Target, the bacterial co-chaperonin GroES: MAQAQTAKKTTTRLTPLGNRVLVRRLEAEEKLPGGIILPDTAKKKQERAEVIAVGTGKKDKSGNLIPVEVKVGDVILMEKYSGQEITLDDEEYVIVRADDIIAVIQK

Starting design, a 78-residue minibinder: ESELERFYKAFLRNHPRMSRSYRRLLEDFFRKLAALGVEAYNFRHFAEEYEKENGLSRRQRMMIEDFVDMFLEYAARQ

Folding the sequences together gives this model.
Amino acid sequence: MAQAQTAKKTTTRLTPLGNRVLVRRLEAEEKLPGGIILPDTAKKKQERAEVIAVGTGKKDKSGNLIPVEVKVGDVILMEKYSGQEITLDDEEYVIVRADDIIAVIQK
Amino acid sequence: ESELERFYKAFLRNHPRMSRSYRRLLEDFFRKLAALGVEAYNFRHFAEEYEKENGLSRRQRMMIEDFVDMFLEYAARQ
């Protein structure tokens, strides 16, 4: 009777092109029981995201490849409403240009 | 220029990297809200109806709700 109704695929098949980066937004909500959202989350202009895949890079005027300066697993800071939303395997991701990444969060 | 419109412009200035899709969505929401002359205490109800009528994603709804929440807080402090 029971089929695998919630089987998740953990493998992404998308590699961004150029200076684009595929990221997944990290939970911006507080971790209180019951999913209570703290009011201050509405005022934040930035959110954290985890780098899932990194683009191939962009060539300069001389034809040299300028690689994207983040790596898979990095946590980055980005503006809350930036990037292009995309859905992969029922999970929501964002494609963002490297130039629109504000910072890499260390540790 | 209404207080709502002034806040909308300030909201856009504070989100310079807002994507075109989010910007268009917020503009449509703002224009409809402003055109109806909805009283502030009805903004959240209007937002809920707008979200349902337009079939917004969770992320799109969060932006609309953030805009409304921030405006209502701003207006309460005036």
């Amino acid at each position: 009777m029971a089929q695998a109704q919630t089987a998740k695929k953990t493998t992404t098949r998308l590699t961004p092109l150029g200076n684009r980066v595929l990221v997944r937004r990290l939970e911006a909500e507080e971790k209180l029981p019951g999913g209570i959202i703290l009011p201050d989350t509405a005022k934040k202009k930035q959110e954290r995201a985890e780098v899932i895949a990194v683009g191939t890079g962009k060539k300069d005027k001389s034809g040299n490849l300028i690689p994207v300066e983040v790596k898979v697993g990095d946590v980055i800071l980005m503006e809350k409403y930036s990037g292009q939303e995309i859905t992969l395997d029922d999970e929501e991701y964002v494609i963002v240009r490297a130039d629109d990444i504000i910072a890499v969060i260390q540790k | 220029e209404s207080e709502l419109e002034r806040f909308y412009k300030a909201f856009l200035r504070n989100h310079p990297r807002m994507s075109r899709s989010y910007r268009r969505l917020l503009e449509d929401f703002f224009r409809k809200l402003a055109a109806l002359g909805v009283e502030a205490y009805n903004f959240r109800h209007f937002a809920e109806e707008y979200e349902k009528e337009n079939g917004l994603s969770r992320r799109q709804r969060m932006m609309i709700e953030d805009f409304v929440d921030m405006f209502l807080e701003y207006a309460a402090r005036q």

The site on GroES includes strand residues R25, E47, E79, E85, E92 and V94, and helical residues P39, A42, K43 and D100. Loops contribute E27, K31, I36, I37, K44, K45 and the stretch from K80 to G83. All structures here are predicted, and each binding outcome is computed from the modelled interface rather than measured.

## Round 1

The binder mutations H15V/R59E rank worse than the starting design, which remains the template, the best design so far. They put valine in a loop and reverse a charge on helix 4. Neither design docks reliably, so contacts cannot explain the difference.

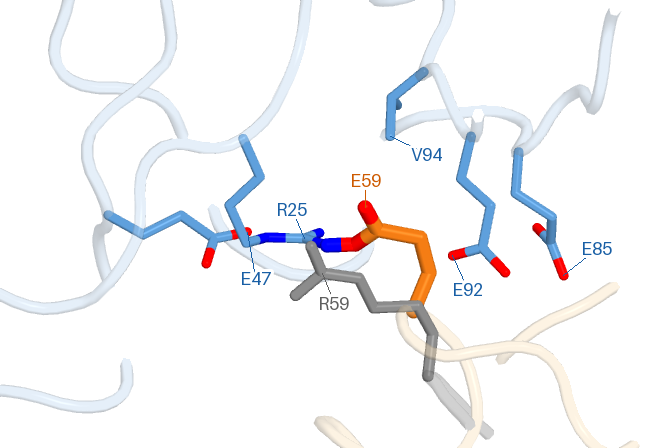
Binder R59E near target R25, E47 and E85, with the old side chain gray, the new one orange and target residues blue. Each close-up shows one of several predicted models, with close polar atoms joined by dashes; the text goes by what most predictions agree on, which may be fewer bonds.

## Round 2

N14R strengthens predicted binding and is carried forward. The previously uncertain complex now has a defined arrangement, in which binder R14, on helix 1, hydrogen-bonds to the backbone of target K43 and lies against K43 and K45. Both lysines are positive, so arginine's reach and hydrogen bonding are likelier explanations than charge attraction.

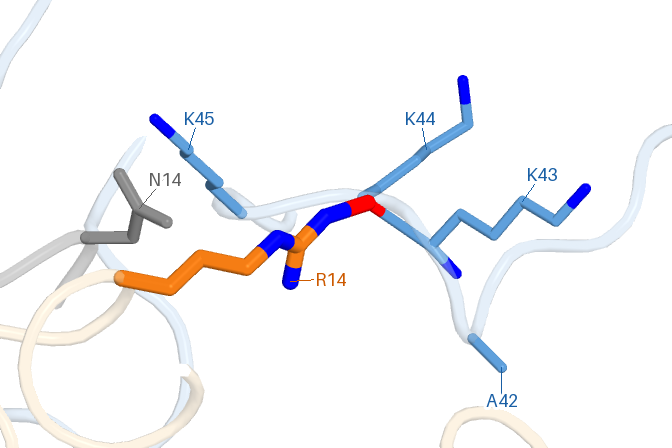
Binder N14R with target A42, K43, K44 and K45.

## Round 3

H15Y is predicted to be tolerated, ranking about level with the template, and is not adopted. Tyrosine keeps this loop position's contacts with target K45 and Y81 and adds K80. Binder P16 and R17 gain contacts with target E79, while binder F11 and M62 lose target Y81, so the changes may cancel.

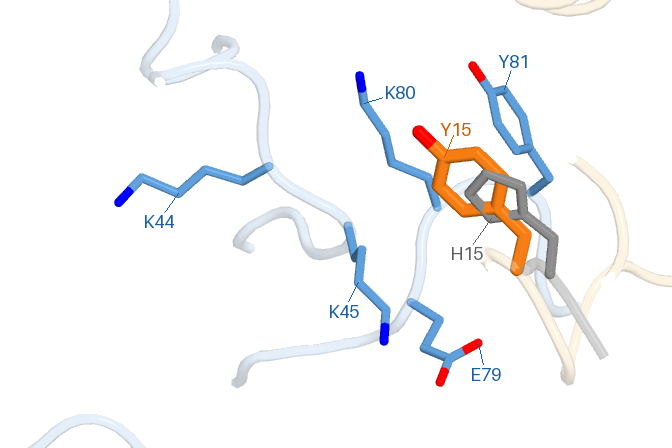
Binder H15Y with target K45, E79, K80 and Y81.

## Round 4

S19T/R59E/M63G ranks far worse, and the binder can no longer be placed reliably. In the template, binder S19 forms a backbone-to-backbone hydrogen bond with target Y81, and binder M63 rests against that tyrosine. Glycine removes this packing and may loosen helix 4, while R59E puts an acid near target R25 and E85. Their separate effects are unknown.

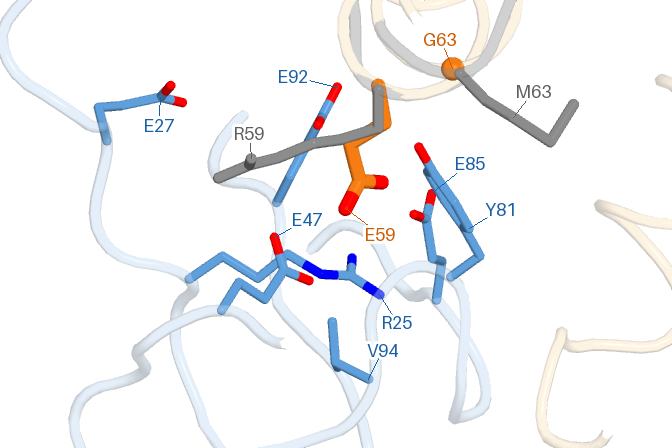
Binder R59E/M63G, overlaid on the earlier pose, with target R25, Y81 and E85.

## Round 5

Predicted binding is weaker with H15Y/R59K, and docking becomes uncertain. Because H15Y alone is tolerated, R59K or the combination is probably responsible. Binder R59 lies against target R25 and E85. Lysine would keep the like charge beside R25 while giving up arginine's broad, flat end group.

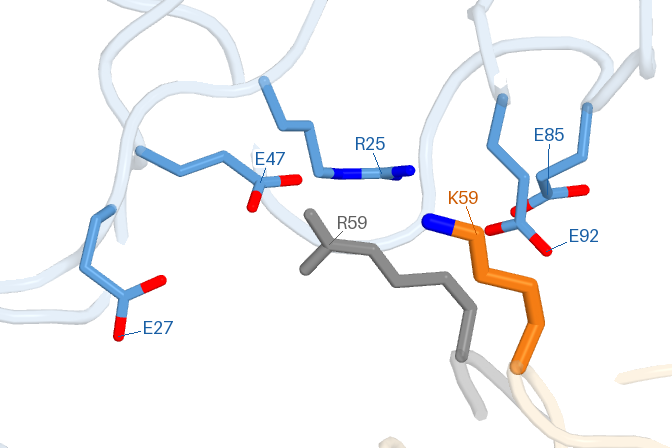
Binder R59K with target R25, E27 and E85.

## Round 6

H15F/S19P/K32R/M70F ranks worse and yields no dependable complex. Proline removes the backbone NH at binder position 19 and could distort the loop that bonds to target Y81. The phenylalanines replace side chains that meet target K45, Y81 and A42, so they may also contribute. Binder K32 has no persistent contact to lose.

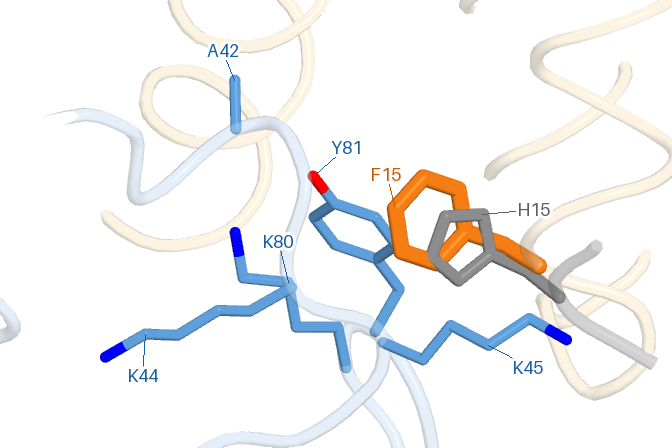
Binder H15F with target K45, K80 and Y81.

## Round 7

H15V/R58D/D66L is predicted to be severely damaging, leaving the binder's placement unresolved. Binder D66 normally forms a salt bridge with target K80 and a hydrogen bond with Y81, neither of which a leucine side chain can make. R58D turns the salt-bridge partner of target E27 into another acid, and H15V removes a ring beside target Y81. Any of these could matter.

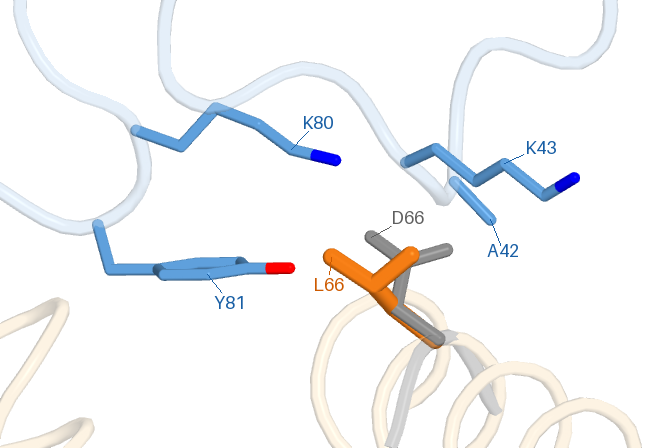
Binder D66L, overlaid on the earlier pose, with target A42, K80 and Y81.

## Round 8

With H15V/S19M/M62W, predicted binding is much weaker and no clear docking emerges. All three original binder residues contact target Y81. A shorter, branched residue at 15 and bulkier ones at 19 and 62 plausibly spoil the fit around this tyrosine.

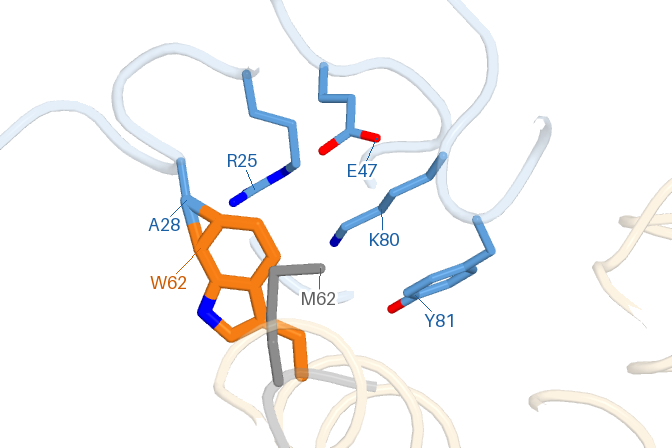
Binder M62W with target R25, K80 and Y81.

## Round 9

F11L/R14D/R17N ranks worse, without a reliable bound model. Aspartate cannot donate the hydrogen bond that binder R14 gives the target K43 backbone, and neutral asparagine cannot replace binder R17's salt bridge with target D100. F11L also removes an aromatic neighbour of target Y81, so the cause is not isolated.

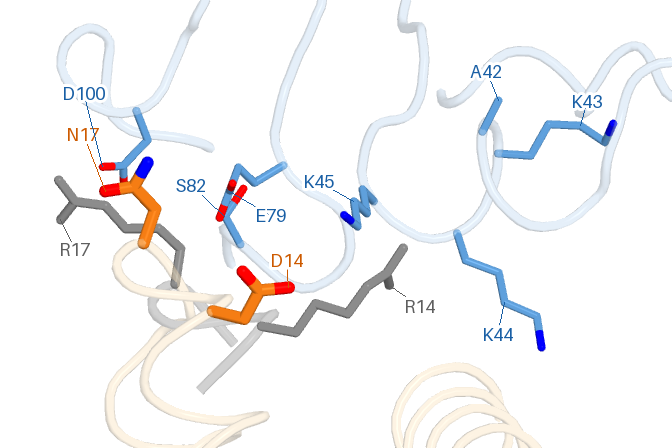
Binder R14D/R17N with target K43, K45, E79 and D100.

## Round 10

S57T leaves predicted binding about the same and is not retained. The binder's loop serine only grazes target E85 and E92, and threonine holds no lasting contact. Binder R58 gains a salt bridge with target E92, perhaps offsetting that small loss.

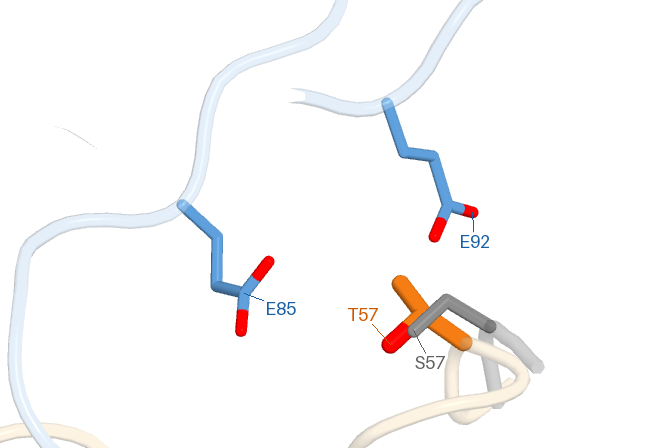
Binder S57T with target E85 and E92.

## Round 11

R14M/R17H/Y22E ranks far below the template, and the interface becomes undefined. Binder Y22 lies against target Y81 and hydrogen-bonds to E85, which a glutamate would be expected to repel. Replacing both arginines probably also sacrifices the polar links to target K43 and D100.

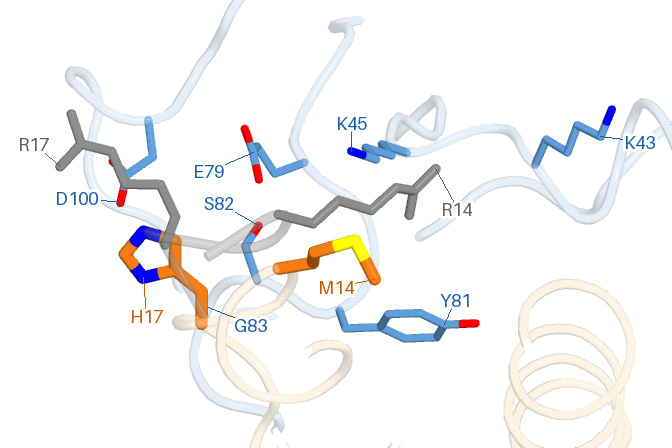
Binder R14M/R17H with target K43, K45, E79 and D100.

## Round 12

Predicted binding falls sharply with F11W/R14M/M18L/M63R, which fails to dock convincingly. Binder F11, M18 and M63 all press against target Y81, and the mutations change the size, shape and charge of this nonpolar cluster together. R14M additionally removes the side-chain donor to the target K43 backbone.

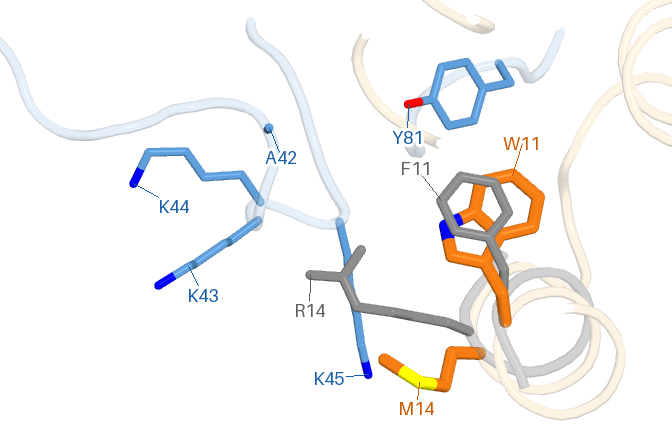
Binder F11W/R14M, overlaid on the earlier pose, with target K43, K45 and Y81.

## Round 13

H15L/Y22S/M63I/E73Y is predicted to be highly damaging, and its position on the target is uncertain. The first three mutations alter side chains that touch target Y81, while E73Y removes the acid paired with target K43. Relieving a like-charge approach to target D40 apparently does not compensate.

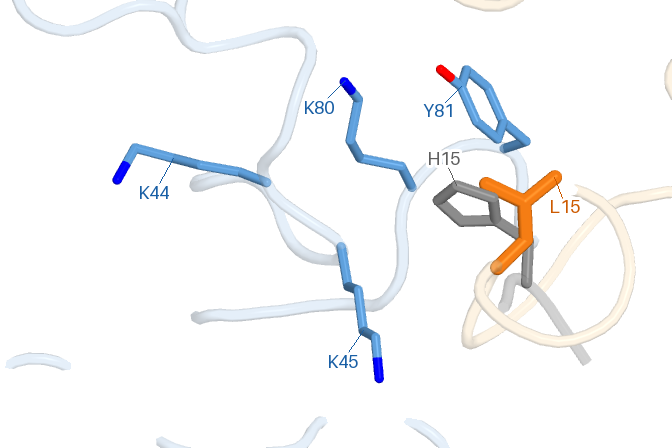
Binder H15L, overlaid on the earlier pose, with target K45, K80 and Y81.

## Round 14

R17Q/Y22M/D66S ranks far worse and has no well-defined complex. It removes the charges that binder R17 and D66 pair with target D100 and K80, respectively, and the tyrosine that hydrogen-bonds to target E85. These polar interactions appear to matter, at least as a group.

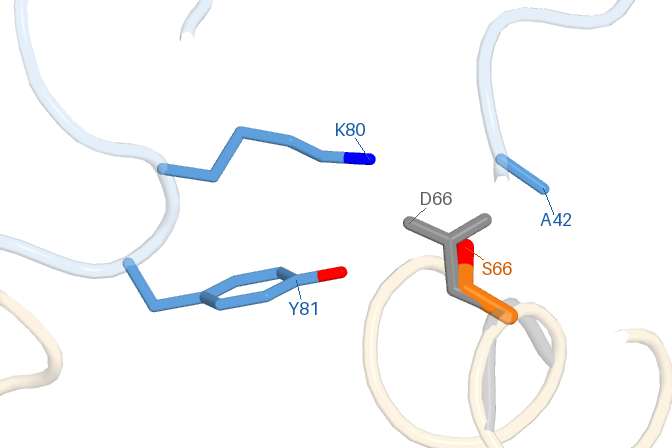
Binder D66S, overlaid on the earlier pose, with target A42, K80 and Y81.

## Round 15

R17K/K32R/R59M/M62Q ranks better and becomes the template. Binder M59 keeps arginine's packing against target R25 and E85 without placing a positive charge beside R25. This is a plausible source of the gain, although it is not tested alone. Binder K17 preserves the contact with target E79 and the salt bridge with D100. Binder Q62 only brushes target Y81, where methionine packed, and binder R32 makes no persistent contact.

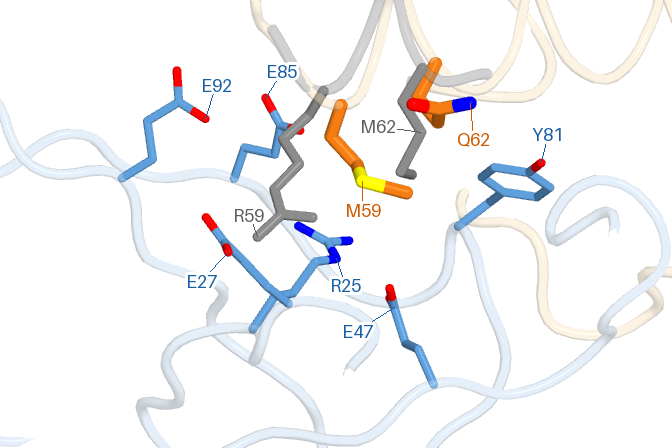
Binder R59M/M62Q with target R25, Y81 and E85.

## Round 16

K17G/R58K/Q62V weakens predicted binding and is discarded. Binder G17 loses the salt bridge with target D100, V62 loses its light contact with target Y81, and binder S57 no longer hydrogen-bonds to target E85. These losses seem to outweigh the gains, which include a salt bridge between binder K58 and target E27.

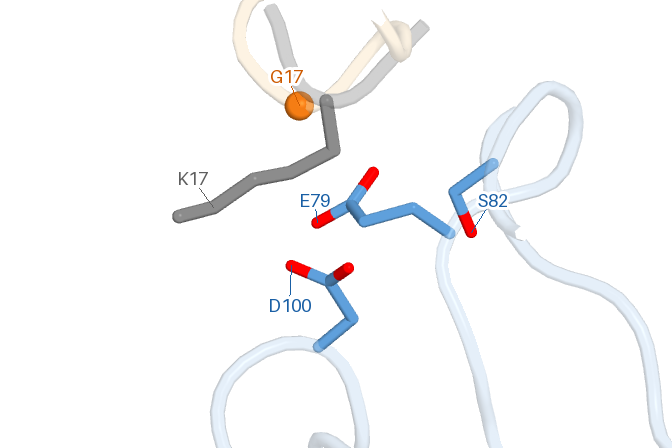
Binder K17G with target E79, S82 and D100.

## Round 17

R14Q/E73W is predicted to be damaging, so the template stands. Binder Q14 still touches target K45 but lacks the hydrogen bond to the K43 backbone. Binder W73 lies against target P39 and K43 in place of the former salt bridge. The result suggests that packing is a poor substitute for these polar links to K43, even with nearby like charges removed.

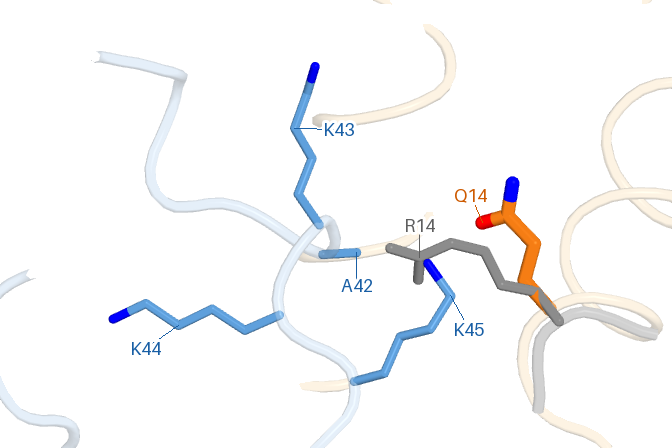
Binder R14Q with target K43, K44 and K45.

## Round 18

Predicted binding is stronger with Y22N/K52R/M70L, and all three mutations are kept. Binder N22 trades tyrosine's packing and its hydrogen bonds with target R25 and E85 for a hydrogen bond to the Y81 backbone. Binder L70 extends methionine's contact with target A42 to K43, while binder position 52 remains without a stable contact. Elsewhere, binder R58 settles against target E92, and binder S19 loses a hydrogen bond to the target G83 backbone. Either N22 or L70 could underlie the gain.

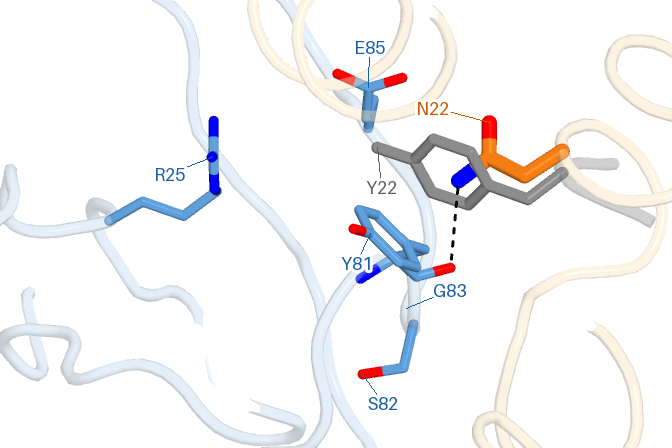
Binder Y22N with target R25, Y81 and E85.

## Round 19

R58S/D69A is predicted to be advantageous and is adopted. Binder S58 gives up arginine's packing and salt bridge with target E92 but keeps the backbone hydrogen bond to it, and now hydrogen-bonds to target R25, E27 and E92. A small hydroxyl that both donates and accepts may suit this mixed-charge patch. Binder A69 lightly touches target I37 and A42, where aspartate had no regular contact, and may also contribute.

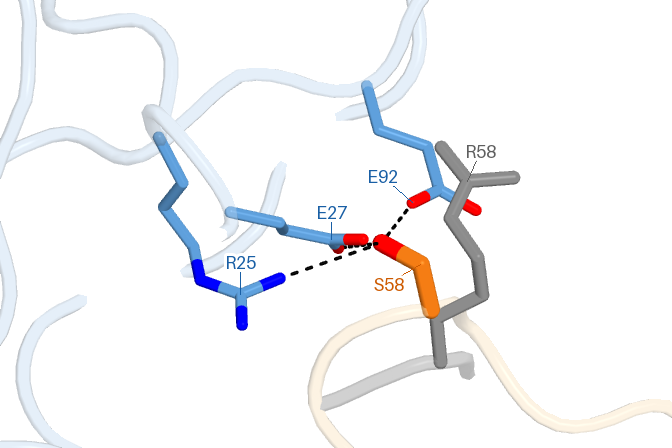
Binder R58S with target R25, E27 and E92.

## The resulting design

The round 19 design is the best overall and ranks far better than the start. It carries N14R/R17K/Y22N/K32R/K52R/R58S/R59M/M62Q/D69A/M70L.

Its sequence: ESELERFYKAFLRRHPKMSRSNRRLLEDFFRRLAALGVEAYNFRHFAEEYERENGLSSMQRQMIEDFVALFLEYAARQ

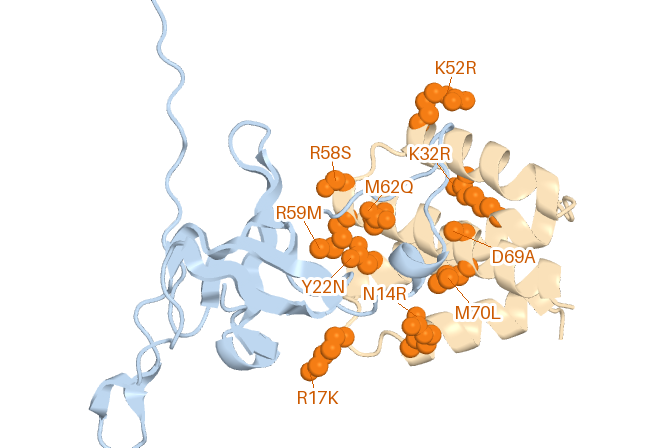
The whole final complex, with GroES pale blue, the binder pale orange and side chains that differ from the start as orange spheres.

## What GroES asks of a binder

The predictions favor a binder that surrounds target Y81. In the confidently modelled final interface, binder F11, H15, M18, M59 and M63 supply rings and flexible nonpolar side chains around it. Binder S19 and N22 hydrogen-bond to its backbone, and binder D66 bonds to the tyrosine while pairing with target K80.

Around this centre, they favor arginine at binder position 14 to reach the target K43 backbone, the only gain traced to a single mutation. Combined mutations point to a positive residue at 17 for target D100, an acid at 73 for target K43, and a nonpolar residue at 70 for target A42. Near target R25, the preferred binder residues are uncharged: methionine at 59 and serine at 58. Binder S57, E65 and R44 also meet target E85, K31 and I36, respectively, although the latter two positions are untested.

The changes to avoid, judging mostly from combined mutations, are reshaping the cluster around target Y81, putting aliphatic residues at binder position 15 or charged ones at 59, replacing binder R14, and removing the charges that pair with target K43, K80 and D100.